Scientist: The target is a thioredoxin family protein from Mycoplasmatota: MSTKIKETTKSGIFPAITNDKQALVVFHQKNCGACIMLEPVLEKLVEKKDVVVYKVDIHNDMEYTREVGIQGTPTILVYEFGKLVNTLVGYRSLDQLLKAL

The starting nanobody, numbered sequentially, is: EVQLVESGGRLVRTGGSLRLSCAASGFTISDYDMGWFRQAPGKEREVVAAINSDGDITWHADFVKGRFTISRDNAKNTVYLQMNSLKPEDTAVYYCAAWDINYSSLDGSGVKYWGQGTQVTVSS

Colleague: All structures and binding outcomes here are computed, not measured.

Scientist: The first round makes binder mutations I57L in CDR2 and S109G in CDR3. I57 rests on target P40, and S109 on target N31. Is the change predicted to be favourable?

Colleague: Yes, and it becomes the current lead. L57 keeps target P40 and adds M37 and Y91, while G109 has no stable contact. Leucine's shape probably fits this hydrophobic patch better, though either mutation could contribute.

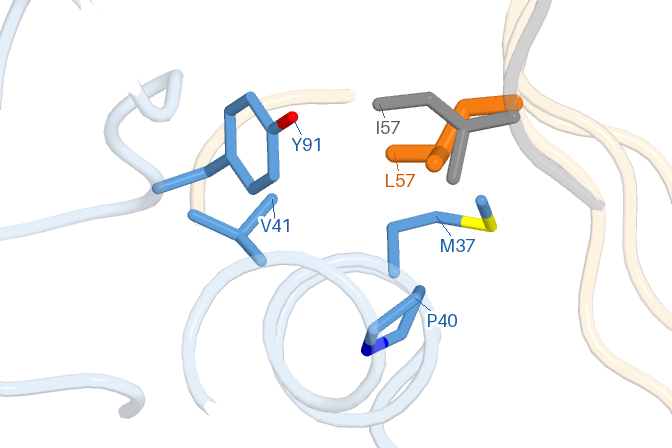
I57L beside target M37, P40 and Y91, with the old side chain gray, the new one orange and target residues blue. Here and below, any dashes link polar atoms that lie close in one sampled model; the text follows the consensus of the predictions, so the two can differ.

Scientist: In CDR3, S104 touches target C32 and pairs backbones with T73, while L106 lies against target I58 and I70 to G72. Do S104N and L106H, with the reversion L57I, hurt binding?

Colleague: Yes, predicted binding drops sharply. Both new CDR3 residues only graze the target, I57 retains just target M37, and binder N102 loses its backbone hydrogen bond to target Y91. The larger or more polar side chains may unseat the loop.

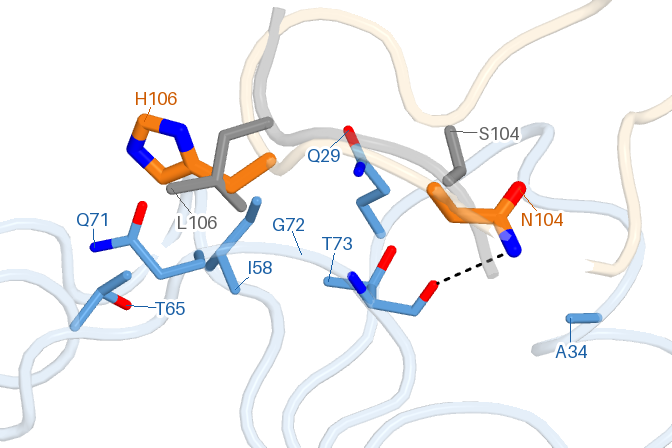
L106H and S104N near target I58, Q71, G72 and T73.

Scientist: Next are W99F and N102Y in CDR3. W99 hydrogen-bonds to target N31's backbone and touches G33 and I36; N102 pairs with target Y91. Is this a stronger or weaker binder than the current lead?

Colleague: A weaker one, as modelled. Y102 adds contacts with target V89 and G90, but F99 loses the bond to target N31. Phenylalanine lacks tryptophan's ring NH, which may matter.

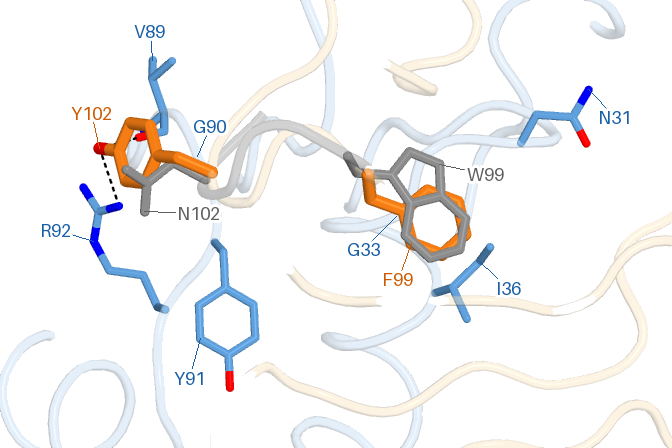
N102Y and W99F near target N31, G33, V89 and Y91.

Scientist: Would W99F with S104A and L106Y, changing the residues against target G33, C32 and I70 respectively, hurt the binder's grip?

Colleague: Yes, it is expected to weaken. A104 keeps serine's contacts, Y106 trades target I70 and G72 for T65 and a backbone bond to Q71, and F99 again lacks its hydrogen bond. Either aromatic substitution could be responsible.

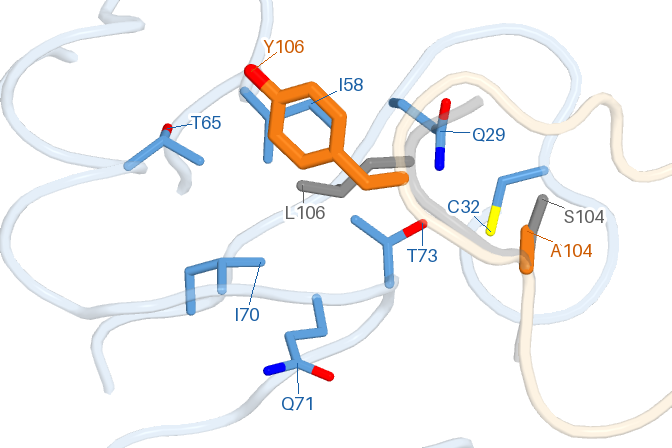
L106Y and S104A near target C32, T65, Q71 and T73.

Scientist: In CDR2, N52 touches target M37, and L57 covers target M37, P40 and Y91. Does binding survive N52G and L57Q intact?

Colleague: No, it weakens greatly in the prediction. G52 scarcely reaches target M37, and Q57 hydrogen-bonds to target Y91 but leaves P40. A polar bond apparently cannot replace the lost packing.

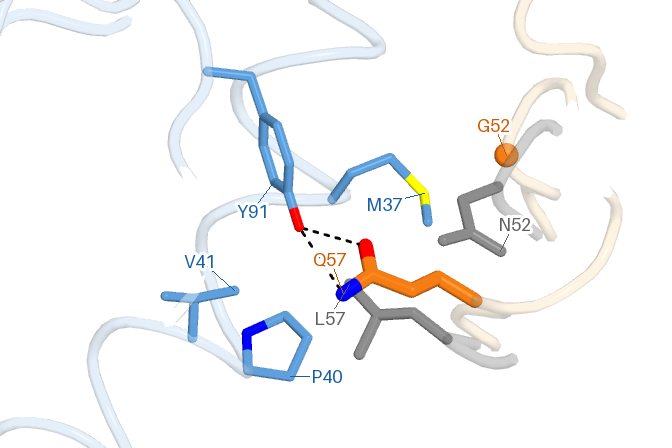
L57Q and N52G near target M37, P40 and Y91.

Scientist: Consider D33M, L57F and N102F. D33, in CDR1, skims target M37, which L57 also covers, and N102 bonds to target Y91. Does this variant bind less well than the current lead?

Colleague: Yes, less well by prediction. M33 gains packing on the target's G33 to M37 stretch, but F57 leaves target Y91, and binder E44 loses its salt bridge with target K30. F102 keeps its backbone bond. The added bulk may shift the fit.

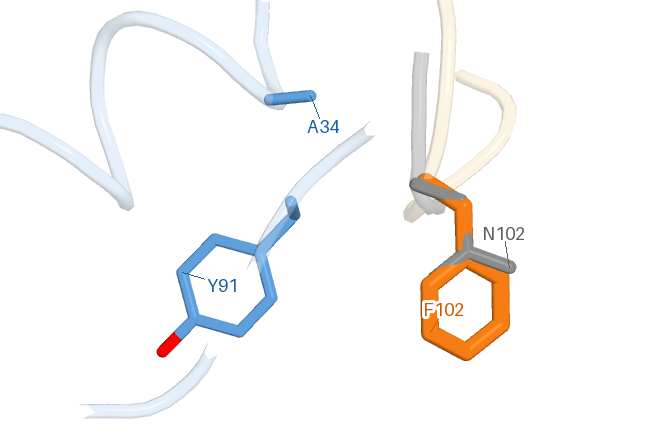
N102F near target A34 and Y91.

Scientist: Binder N102 pairs with target Y91, and its neighbour Y103 leans on target G72. Are N102Y and Y103H favourable?

Colleague: No, they are computed to be unfavourable. Y102 touches target G90 and Y91 without the backbone bond, H103 pairs with target T73, and binder S104 leaves target C32. This suggests a less suitable loop alignment.

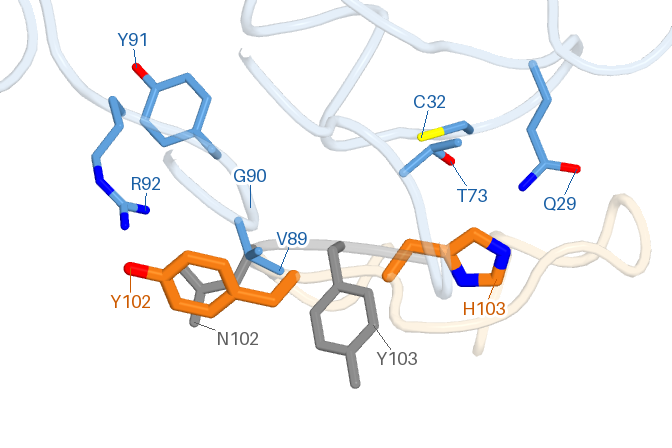
N102Y and Y103H near target T73, G90 and Y91.

Scientist: In CDR3, S104 meets target C32 and T73, while V111 has no lasting contact. Do S104A and V111I hurt binding?

Colleague: No, they help predicted binding, and this becomes the current lead. A104 keeps the backbone bond to target T73, and I111 brushes target N31 and G33. Binder D33, F37 and W59 gain packing on target M37, I36 and P40, although W99 gives up target N31 and I36. The pair may settle the binder better against that helix.

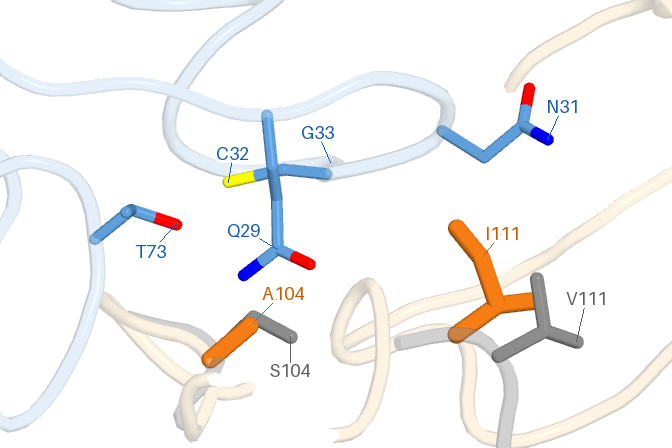
S104A and V111I near target N31, C32, G33 and T73.

Scientist: Binder W99 now bonds to target G33's backbone and touches M37, while A104 pairs with target T73. Do W99F and A104S give a stronger or weaker binder?

Colleague: A weaker one, the prediction says. S104 regains target C32, but F99 packs without a hydrogen bond, and binder N102 loses its packing on target Y91. The missing ring NH is again a plausible cause.

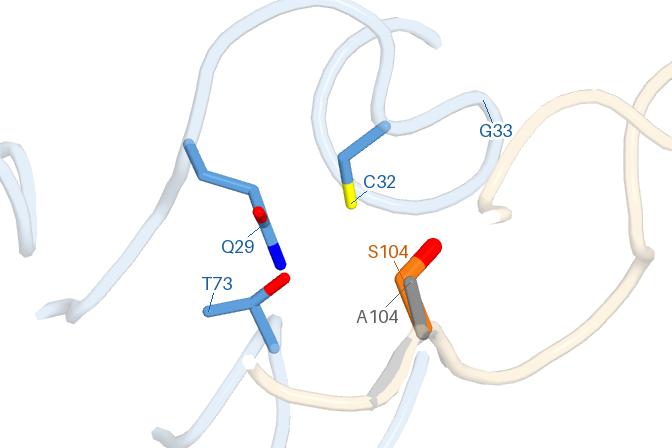
A104S near target C32 and T73.

Scientist: In CDR2, A50 grazes target I36 and M37, and L57 covers target M37 and P40; W99 holds target G33. Would A50F, L57I and W99I hurt the grip?

Colleague: Yes, the modelled grip is far weaker. No reliable arrangement of the complex emerges, so contacts cannot explain the loss.

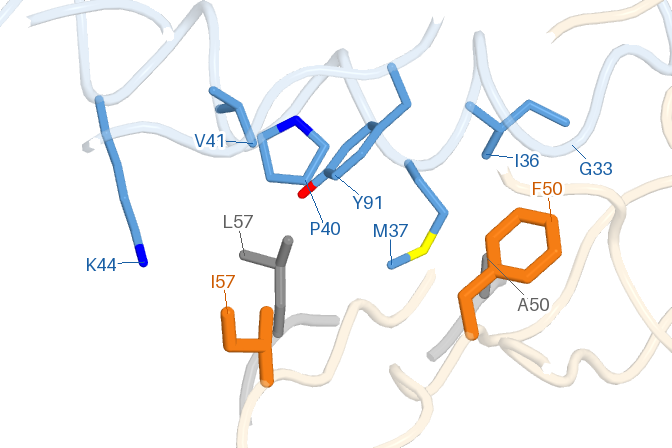
L57I and A50F with target I36, M37 and P40.

Scientist: Binder A50 skims target I36 and M37, W59 in CDR2 covers target I36, E39 and P40, and I101 in CDR3 brushes target A34. Does binding survive A50G, W59M and I101M intact?

Colleague: Yes, and it is predicted to improve, making this the current lead. M59 keeps target I36 and P40 but leaves E39, while G50 and M101 stay marginal. Flexible methionine may suit the helix, but the contacts offer no clear explanation.

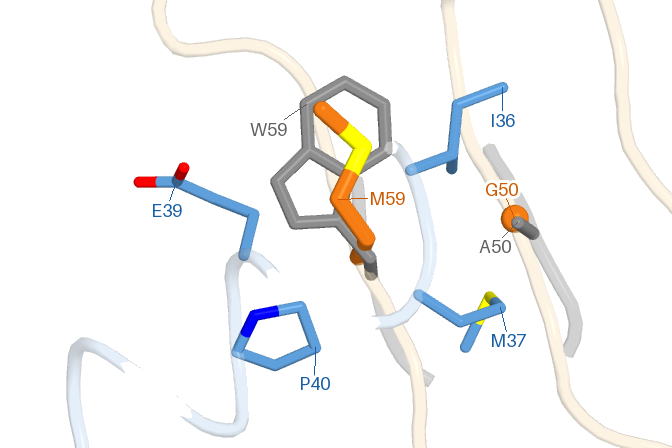
W59M and A50G near target I36, M37, E39 and P40.

Scientist: T58 in CDR2 grazes target M37 and P40, N102 holds target Y91, and A104 meets target C32 and T73. With T58L, N102W and A104M, does the nanobody bind less well?

Colleague: No, about as well in the model, so the current lead stays. L58 remains peripheral, W102 and M104 keep their backbone bonds, and M104 also reaches target Q29 and N31. Bulk seems tolerable here with the backbone pairing preserved.

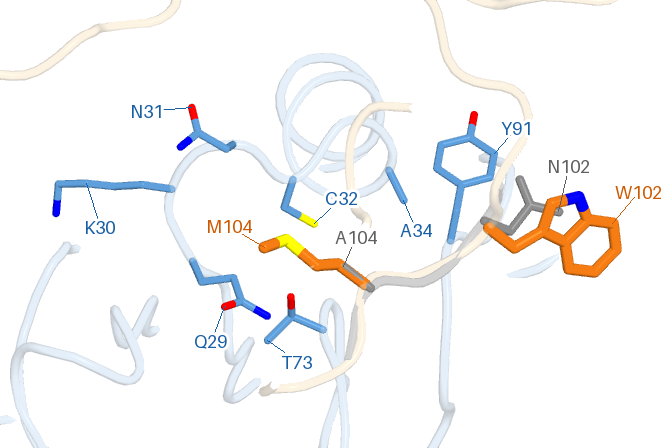
A104M and N102W near target Q29, C32, T73 and Y91.

Scientist: Binder D33 rests on target M37, which N52 and T58 only brush. Are D33M, N52E and T58Y favourable?

Colleague: No, the prediction is strongly unfavourable. M33 keeps target M37 and Y58 skims it, but E52 has no stable contact, and binder G110 loses its backbone bond to target G33. A new charge beside this hydrophobic patch may contribute.

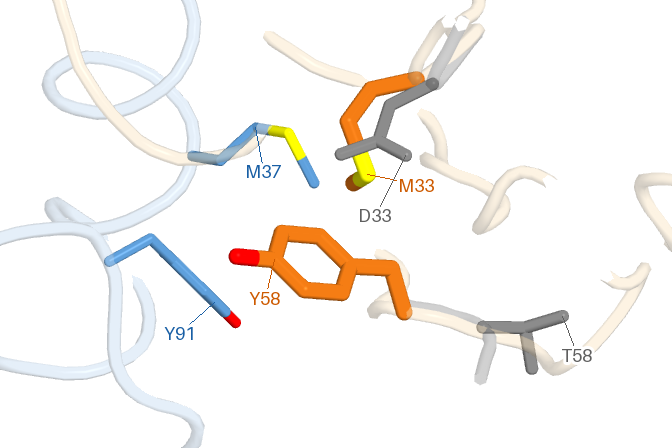
T58Y and D33M near target M37 and Y91, with the old binder laid onto the new pose.

Scientist: Binder D33 and L57 share target M37, and L57 also touches P40. Do D33L and L57I hurt binding?

Colleague: Yes, computed binding falls steeply. Both positions keep their partners, yet binder F37 leaves target I36, N102 stops packing against target Y91, and L106 loses its backbone bond to target Q71. Local shape changes may spread across the interface.

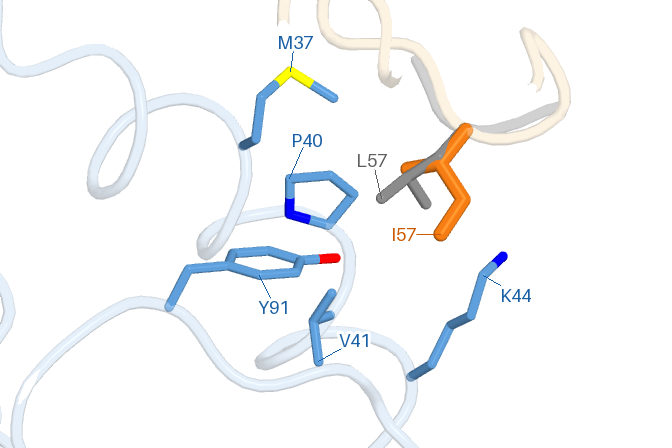
L57I near target M37, P40 and Y91.

Scientist: Take L57I, W99F and N102Y, where the old residues hold target M37 and P40, G33, and Y91 respectively. Stronger or weaker than the current lead?

Colleague: Much weaker, as predicted. I57 loses target M37, F99 cannot bond to target G33, and Y102 bonds to target V89's backbone but loses packing on Y91. These losses probably add up.

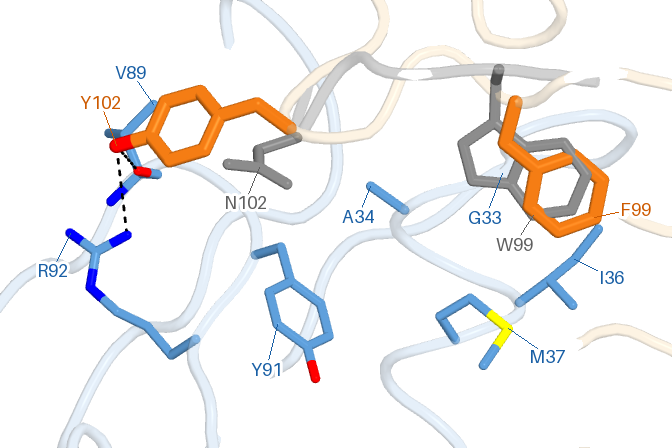
N102Y and W99F near target G33, M37, V89 and Y91.

Scientist: I51 in CDR2 hardly reaches target M37, while A104 sits on target C32 and pairs with T73. Would I51R and A104N hurt the grip?

Colleague: Yes, a large loss is predicted. R51 stays marginal, N104 ends up grazing target V89 and G90, and binder N102 loses target Y91. Since methionine is tolerated at 104, asparagine's polarity or shape is a likelier problem than size, though R51 may contribute.

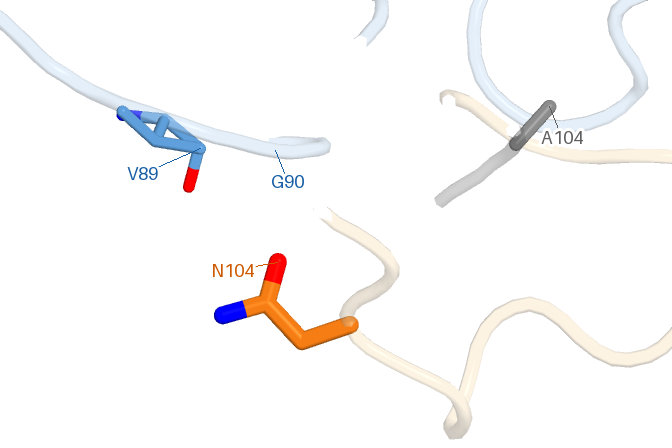
A104N near target V89 and G90, with the old binder laid onto the new pose.

Scientist: Which design is best overall?

Colleague: The current lead from round eleven, carrying A50G, I57L, W59M, I101M, S104A, S109G and V111I. Its interface is confidently modelled, and its predicted binding is far better than the start's. Its sequence is: EVQLVESGGRLVRTGGSLRLSCAASGFTISDYDMGWFRQAPGKEREVVAGINSDGDLTMHADFVKGRFTISRDNAKNTVYLQMNSLKPEDTAVYYCAAWDMNYASLDGGGIKYWGQGTQVTVSS

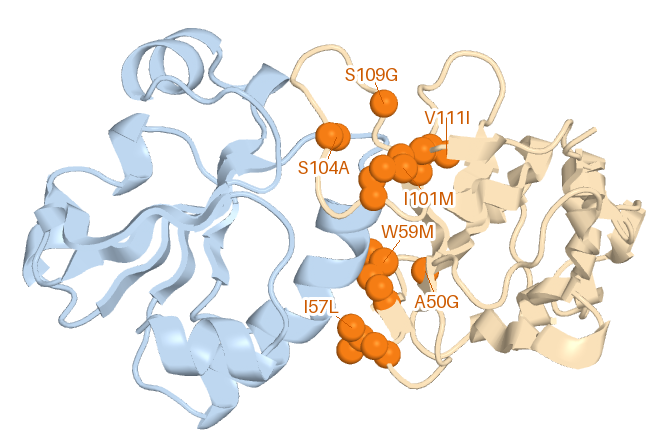
The final complex, with the target pale blue, the binder pale orange and side chains that differ from the start as orange spheres.

Scientist: What does this target want from a binder?

Colleague: The predictions favour hydrophobic cover for target I36, M37 and P40, supplied by binder L57, M59 and framework F37 and V47, with tryptophan at 99 donating a hydrogen bond. They also favour CDR3 backbone pairing: N102 with target Y91, A104 with target T73, and L106 with target Q71. Binder Y103 adds aromatic packing on target G72 and V89, and L106 nonpolar packing on target I58 and I70.

They disfavour designs with isoleucine, glutamine or phenylalanine at binder position 57, asparagine at 104, hydrophobic replacements for D33, or substitutions of N52, W99, Y103 or L106. Every round combines mutations, so these preferences are inferences, and extra contacts alone do not ensure better predicted binding.